# Fitting a minibinder to an Arthrobacter MAM domain

Let's begin with the surface our binder covers: the edge of a beta sheet, the face beside it and the loops at either end. It belongs to a MAM domain-containing protein from Arthrobacter, and our sequence may represent just one domain of that protein.

Here is the target: MASTTAHTGTGSALLGLASGTEPLGDSSLSQTITIPATGTTTLSFWYQPHSQEDPCTGNACPYDWMEAQVRTTTGTTLGSLFKLCNNNGTWTQLTADLTAYKGQTITLWYNVHLDGSSPADDTWMYLDDITLTNR

And here is the starting minibinder, 66 residues long: QSEILARFKEQMEGAFDALAKLTGDEVDSLLPNPPEEMRGTTITLKAVNEANGEKFEFEKDYIIPQ

The binder's first strand runs along the target's edge, pairing backbone to backbone with target Asp26, Ser28, Ser30 and Thr32. Its first helix lies across target Leu17, Ala13, Leu29 and Gln31, and the connecting loop reaches target Pro36. Every structure and every shift in binding here is computed, not measured. Each step makes its substitutions in the best design so far and is judged against it.

## 1. Arg7→Lys

We make a change to the binder's helix: Arg7→Lys. The predicted outcome for binding is an improvement. Arginine hydrogen bonds to the side chain and backbone of target Ser19, whereas lysine keeps the positive charge but finds no lasting partner. Farther away, binder Leu30 gains a backbone hydrogen bond with target Leu132. That may help, though the local contacts don't explain the gain. We carry Lys7 forward.

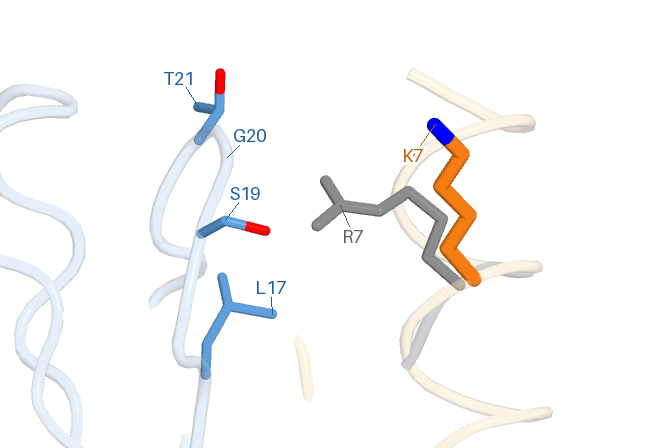
Arg7→Lys, with the old side chain in gray, the new one in orange, and target Leu17, Ser19, Gly20 and Thr21 in blue. Each close-up shows one of several predicted models, with close polar atoms joined by dashes; the text follows the consensus of the predictions, so the two can differ.

## 2. Leu31→Tyr + Ala47→Lys

Introduced into the binder, Leu31→Tyr + Ala47→Lys gives a predicted affinity that is compromised. In the loop, tyrosine keeps leucine's contact with target Leu132 and adds Thr131. On the strand, lysine hydrogen bonds to target Ser27 and Ser28, where alanine hardly reaches the surface. But the binder's helix loses contacts with target Ala13, Leu29 and Gln31. Perhaps the added bulk unseats it, though we can't blame either substitution alone. Neither is kept.

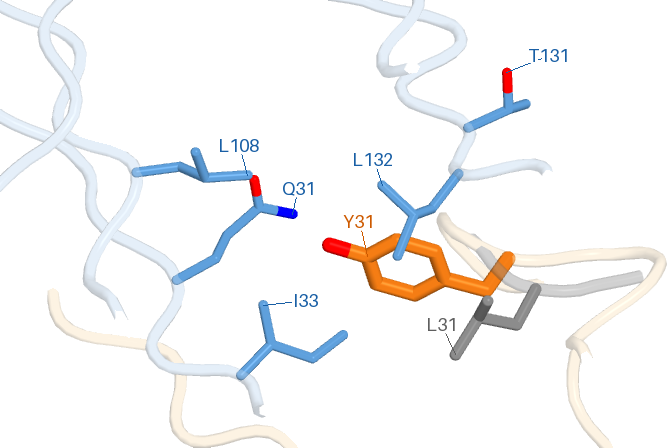
Leu31→Tyr, with target Gln31, Ile33, Thr131 and Leu132.

## 3. Leu30→Ile

If you make Leu30→Ile in this binder, predicted binding goes down. This loop leucine rests against target Ile130, Thr131 and Leu132, and pairs with the backbone of Leu132. Isoleucine only grazes the target, and the pairing disappears. The two are the same size, so the likely problem is shape, since isoleucine branches closer to the backbone. Leu30 stays.

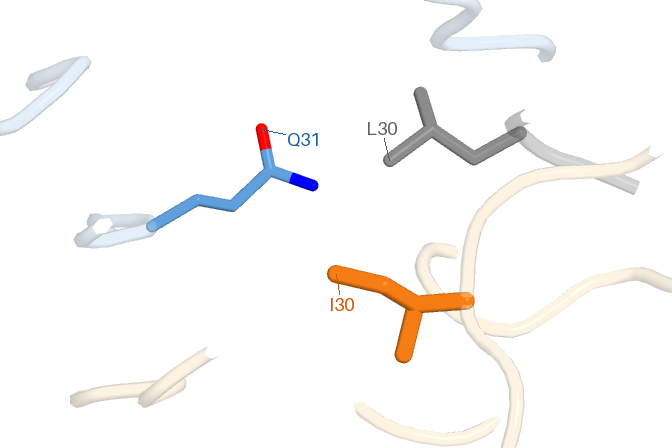
Leu30→Ile near target Gln31, with the old binder laid onto the new pose.

## 4. Ser29→Tyr

The model suggests that Ser29→Tyr leaves affinity lower than before. At the end of the binder's helix, serine brushes target Ile130 and Thr131, while the much larger tyrosine settles against nothing on the target. Binder Leu19 and Leu22 also lose touch with target Gln31 and Asp128, respectively, so the helix may be shifting with nothing gained from the ring. We keep serine.

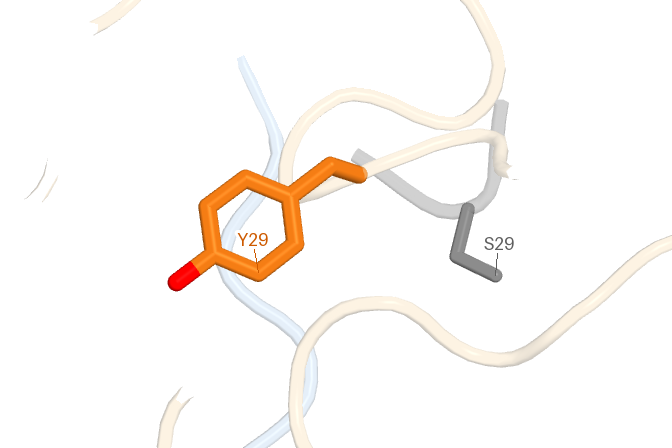
Ser29→Tyr, with the old binder laid onto the new pose and no target residue close enough to draw.

## 5. Asn49→Gln

Now we change the binder's strand: Asn49→Gln. The computed outcome is an improvement in binding. Asparagine only just reaches target Asp26 and Ser27. Glutamine hydrogen bonds to the backbone of target Asp26, and both bonds to and leans on Ser27. It is the same amide on a side chain one carbon longer, and that reach seems to suit this polar edge. Gln49 joins Lys7 in the best design so far.

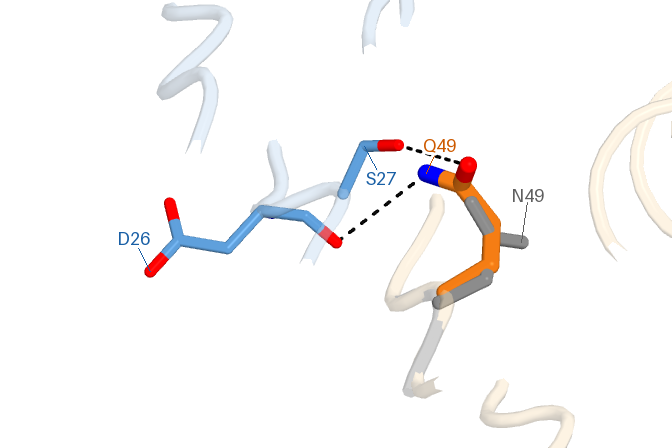
Asn49→Gln beside target Asp26 and Ser27.

## 6. Ala47→Met

Introduced into the same strand, Ala47→Met gives a modelled affinity that is severely compromised. Methionine presses on target Leu29, which alanine merely skims. Meanwhile Met12 and Ala15 of the binder's helix lose that same leucine, so the newcomer may be competing for their space. Lysine here also came with lost helix contacts, which fits a need for something small. Ala47 stays.

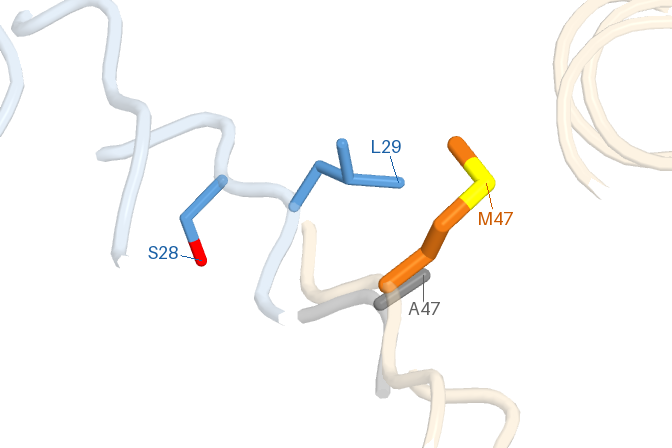
Ala47→Met beside target Ser28 and Leu29.

## 7. Ala18→Asn

If you make Ala18→Asn in the binder's helix, expected binding goes down sharply. Alanine's methyl group nestles against target Ala2 and Ala13. Asparagine gives up that fit for a glancing approach to target Gly11 and Ser12, and binder Ala15 comes off target Leu29. A larger, polar group probably sits poorly on this tight, nonpolar patch. We keep alanine.

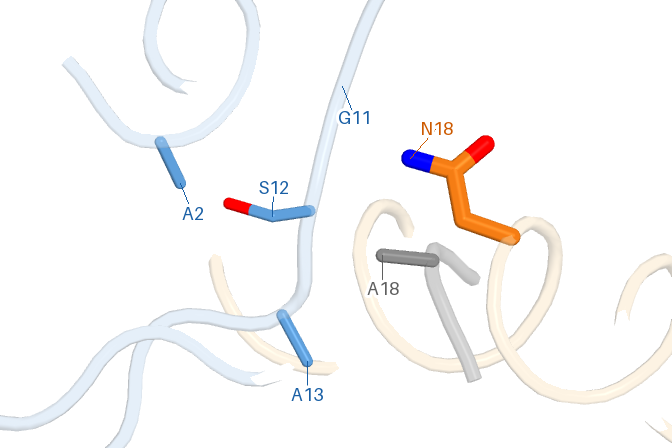
Ala18→Asn among target Ala2, Gly11, Ser12 and Ala13.

## 8. Glu37→Ile

The model suggests that Glu37→Ile leaves affinity far lower than before. From the binder's loop, glutamate lies against target Pro36 and Ala37, hydrogen bonding to the Ala37 backbone and to Thr38. Isoleucine, whose side chain cannot hydrogen bond, retains only the proline contact. Since no contacts change elsewhere, the lost polar grip is the likely cause. Glu37 remains.

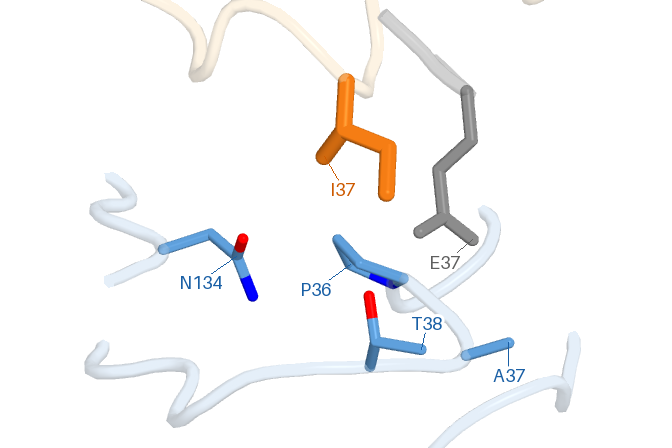
Glu37→Ile with target Pro36, Ala37, Thr38 and Asn134.

## 9. Gly14→Val

We make another change to the binder's helix: Gly14→Val. The predicted outcome is a steep decline in binding. Glycine shares a backbone hydrogen bond with target Ala2. Valine trades that for packing against target Met1 and Ala2, while binder Ala15 loses target Leu29. Having no side chain may be what lets the backbones come so close. We stay with glycine.

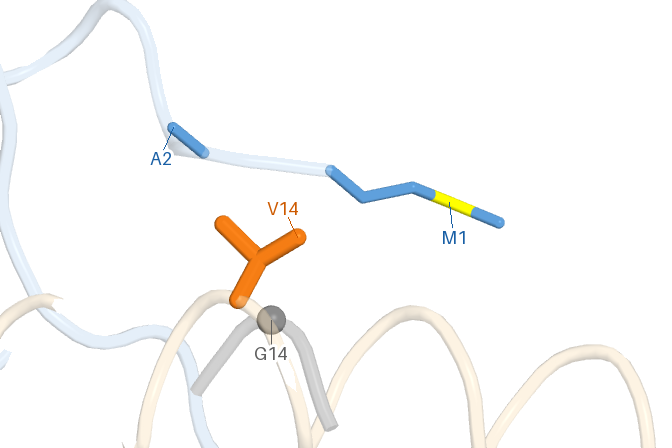
Gly14→Val next to target Met1 and Ala2.

## 10. Ala18→Ser + Val48→Ser

Introduced together, Ala18→Ser + Val48→Ser gives the binder a much weaker computed affinity. On the strand, serine preserves valine's backbone pairing with target Ser28. On the helix, serine loses alanine's snug fit against target Ala2 and Ala13, and binder Thr23 no longer bonds to target Gln31. This echoes asparagine at position 18, but valine favors strands more than serine does, so either substitution could contribute. Both are dropped.

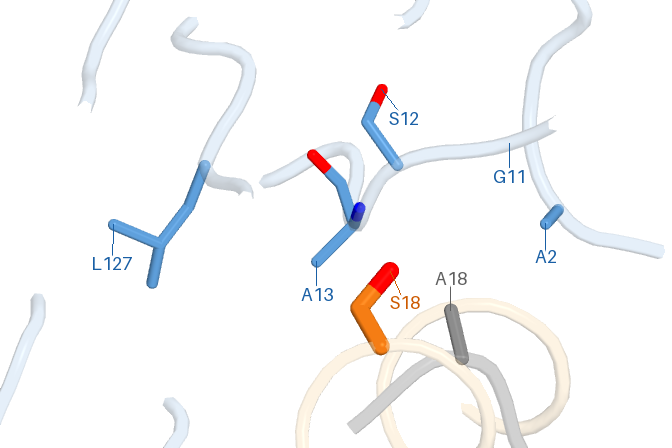
Ala18→Ser with target Ala2, Gly11, Ser12, Ala13 and Leu127.

## 11. Gln11→Glu + Leu45→Phe

If you make Gln11→Glu + Leu45→Phe in this binder, predicted binding falls a long way. On the helix, glutamine lies against target Met1 and pairs with its backbone, while the charged glutamate scarcely meets it. On the strand, phenylalanine contacts target Gln31 just as leucine does. Binder Phe8 also loses target Leu17 and Pro23. The new charge or the new bulk might disturb the helix, but we can't separate them, and we keep neither.

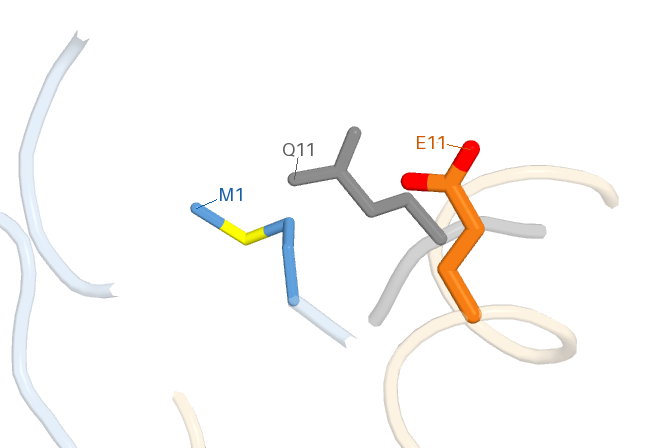
Gln11→Glu near target Met1, with the old binder laid onto the new pose.

## 12. Phe8→Met + Leu31→Asp

The model suggests that Phe8→Met + Leu31→Asp leaves affinity higher than before. On the binder's helix, methionine covers target Leu17 and Pro23 as phenylalanine does, and binder Lys7 picks up hydrogen bonds to target Ser19. In the loop, aspartate gives up leucine's contact with target Leu132. Flexible methionine may let the helix settle, or aspartate may suit a loop facing water, but neither is tested alone. Both go forward, alongside Lys7 and Gln49.

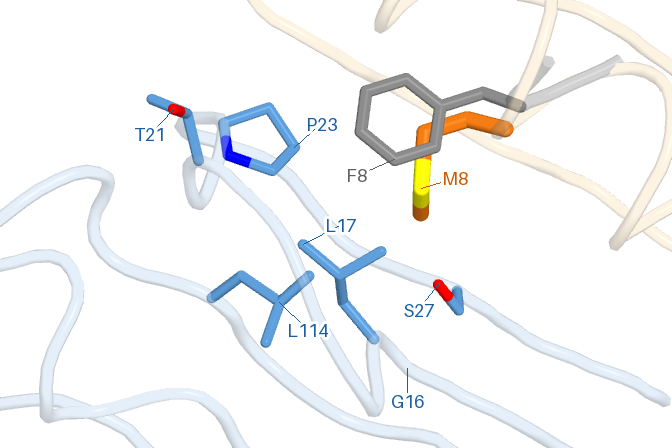
Phe8→Met with target Leu17, Thr21, Pro23 and Leu114.

## 13. Leu19→Ser + Thr23→Ile

We make a double change to the binder's helix: Leu19→Ser + Thr23→Ile. The modelled outcome for binding is a large decline. Leucine spans target Leu29 and Gln31, while serine reaches only Leu29. Isoleucine touches target Gln31 but cannot supply threonine's hydrogen bond, and binder Glu26 loses its bond to that glutamine too. Reduced nonpolar cover and lost polar partners are both plausible costs. We leave the pair behind.

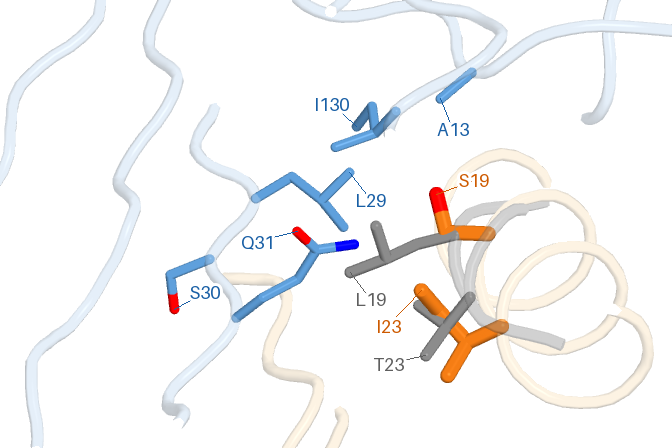
Leu19→Ser + Thr23→Ile with target Ala13, Leu29, Gln31 and Ile130.

## 14. Ile4→Val

Introduced near the start of the binder's helix, Ile4→Val gives a predicted affinity that is essentially conserved. Isoleucine reaches target Leu17, whereas valine, a carbon smaller, makes no persistent contact. Binder Lys7 also loses its bond to the backbone of target Ser19. These peripheral contacts apparently matter little. With no clear gain, Ile4 stays.

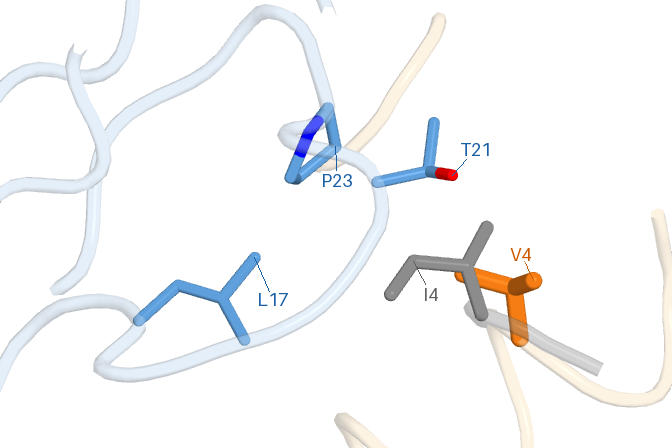
Ile4→Val near target Leu17, Thr21 and Pro23.

## 15. Glu50→Arg

If you make Glu50→Arg in the binder's strand, computed binding drops steeply. Both residues pair with the backbone of target Asp26, so the local contacts don't explain it. At a distance, binder Gln11 and Gly14 lose their backbone bonds to target Met1 and Ala2, which hints that reversing the charge acts indirectly. We keep glutamate.

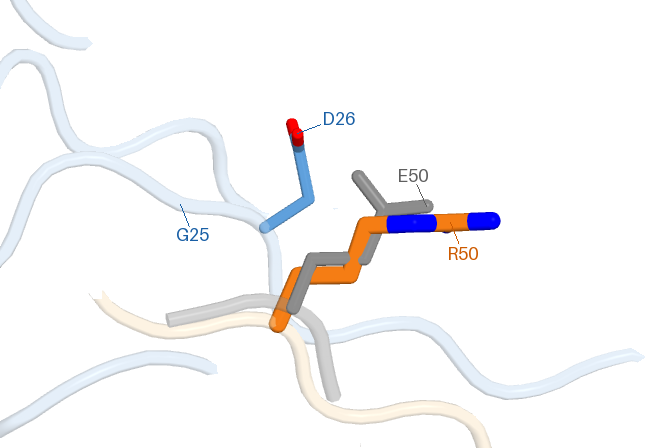
Glu50→Arg beside target Gly25 and Asp26.

## 16. Ile43→Ser

The model suggests that Ile43→Ser leaves affinity much lower than before. On the binder's strand, isoleucine lies across target Gln31 and Ile33. Serine instead hydrogen bonds to target Gln31 and the backbone of Thr32. Such bonds must compete with water, and they probably can't repay the loss of buried nonpolar surface. Binder Met8 also slips off target Leu17. Ile43 remains.

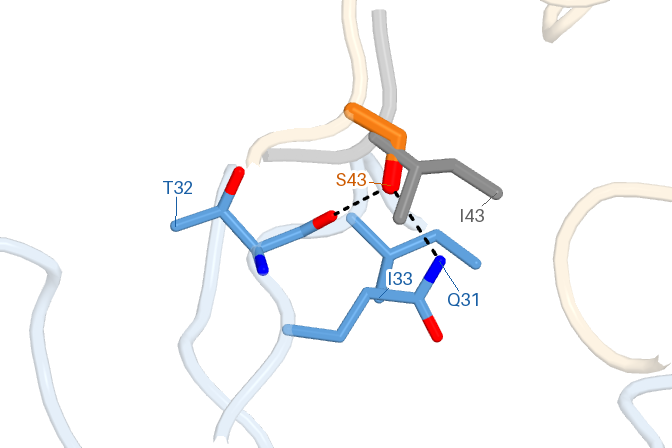
Ile43→Ser with target Gln31, Thr32 and Ile33.

## 17. Thr42→Glu

We change the neighboring position on the binder's strand: Thr42→Glu. The expected outcome is a decline in binding. Neither residue does more than brush target Thr32 and Ile33, so there is no local explanation. Elsewhere, binder Gly14 and Glu26 lose hydrogen bonds to target Ala2 and Gln31, respectively. Threonine's preference for strands may help hold the binder's shape, and we keep it.

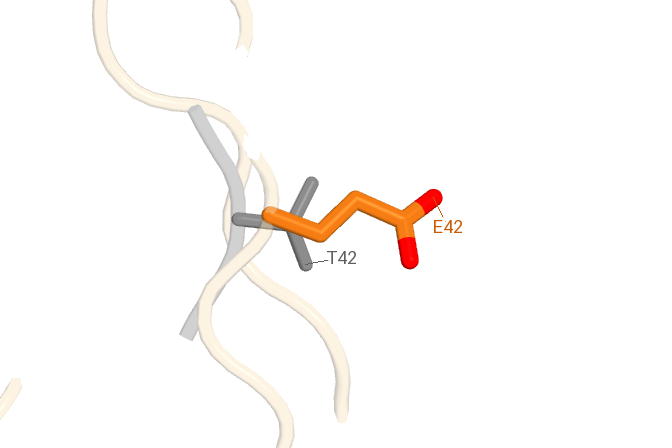
Thr42→Glu, with no target residue near enough to be drawn.

## What this target wants from a binder

Our best design overall comes from step 12. It carries Arg7→Lys + Phe8→Met + Leu31→Asp + Asn49→Gln and is predicted to bind far better than the start, with a confidently modelled interface.

Here is its sequence: QSEILAKMKEQMEGAFDALAKLTGDEVDSLDPNPPEEMRGTTITLKAVQEANGEKFEFEKDYIIPQ

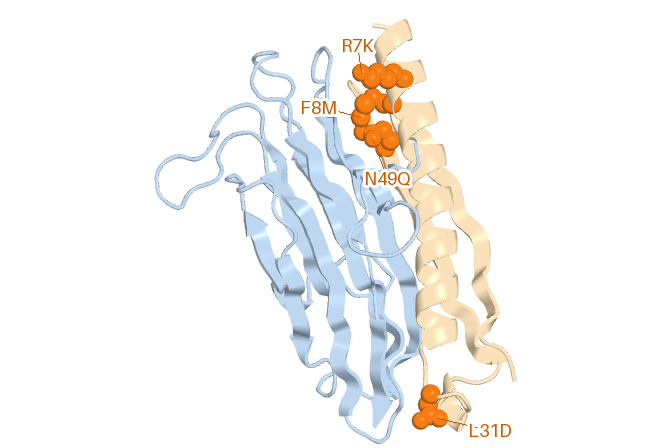
The whole final complex, with the target in pale blue, the binder in pale orange and the side chains that differ from the start as orange spheres.

So what do the predictions favor? First, a binder strand that pairs with the target's edge through the backbones of Thr44, Lys46, Val48 and Glu50. Along it, they prefer nonpolar Ile43, small Ala47, and Gln49, whose amide is long enough to reach target Ser27.

Second, they favor a helix that lies close, with tiny Gly14 and Ala18 facing the target's alanines. Binder Met8 and Leu19 supply nonpolar cover, and Thr23 offers target Gln31 a hydroxyl, though those positions change only in paired substitutions. Lysine is preferred to arginine at binder position 7, while position 4 tolerates a little trimming.

Third, in the binder's loop, they favor leucine over isoleucine at position 30 and a hydrogen-bonding glutamate at 37, while position 31 can do without a target contact.

They argue against bulk at binder positions 14, 29 and 47, polar groups at 18 and 43, glutamate at 42, and arginine at 50. Above all, be wary of a new contact that costs the helix its seat: in these predictions, touching more of the target at one spot often comes with weaker binding overall.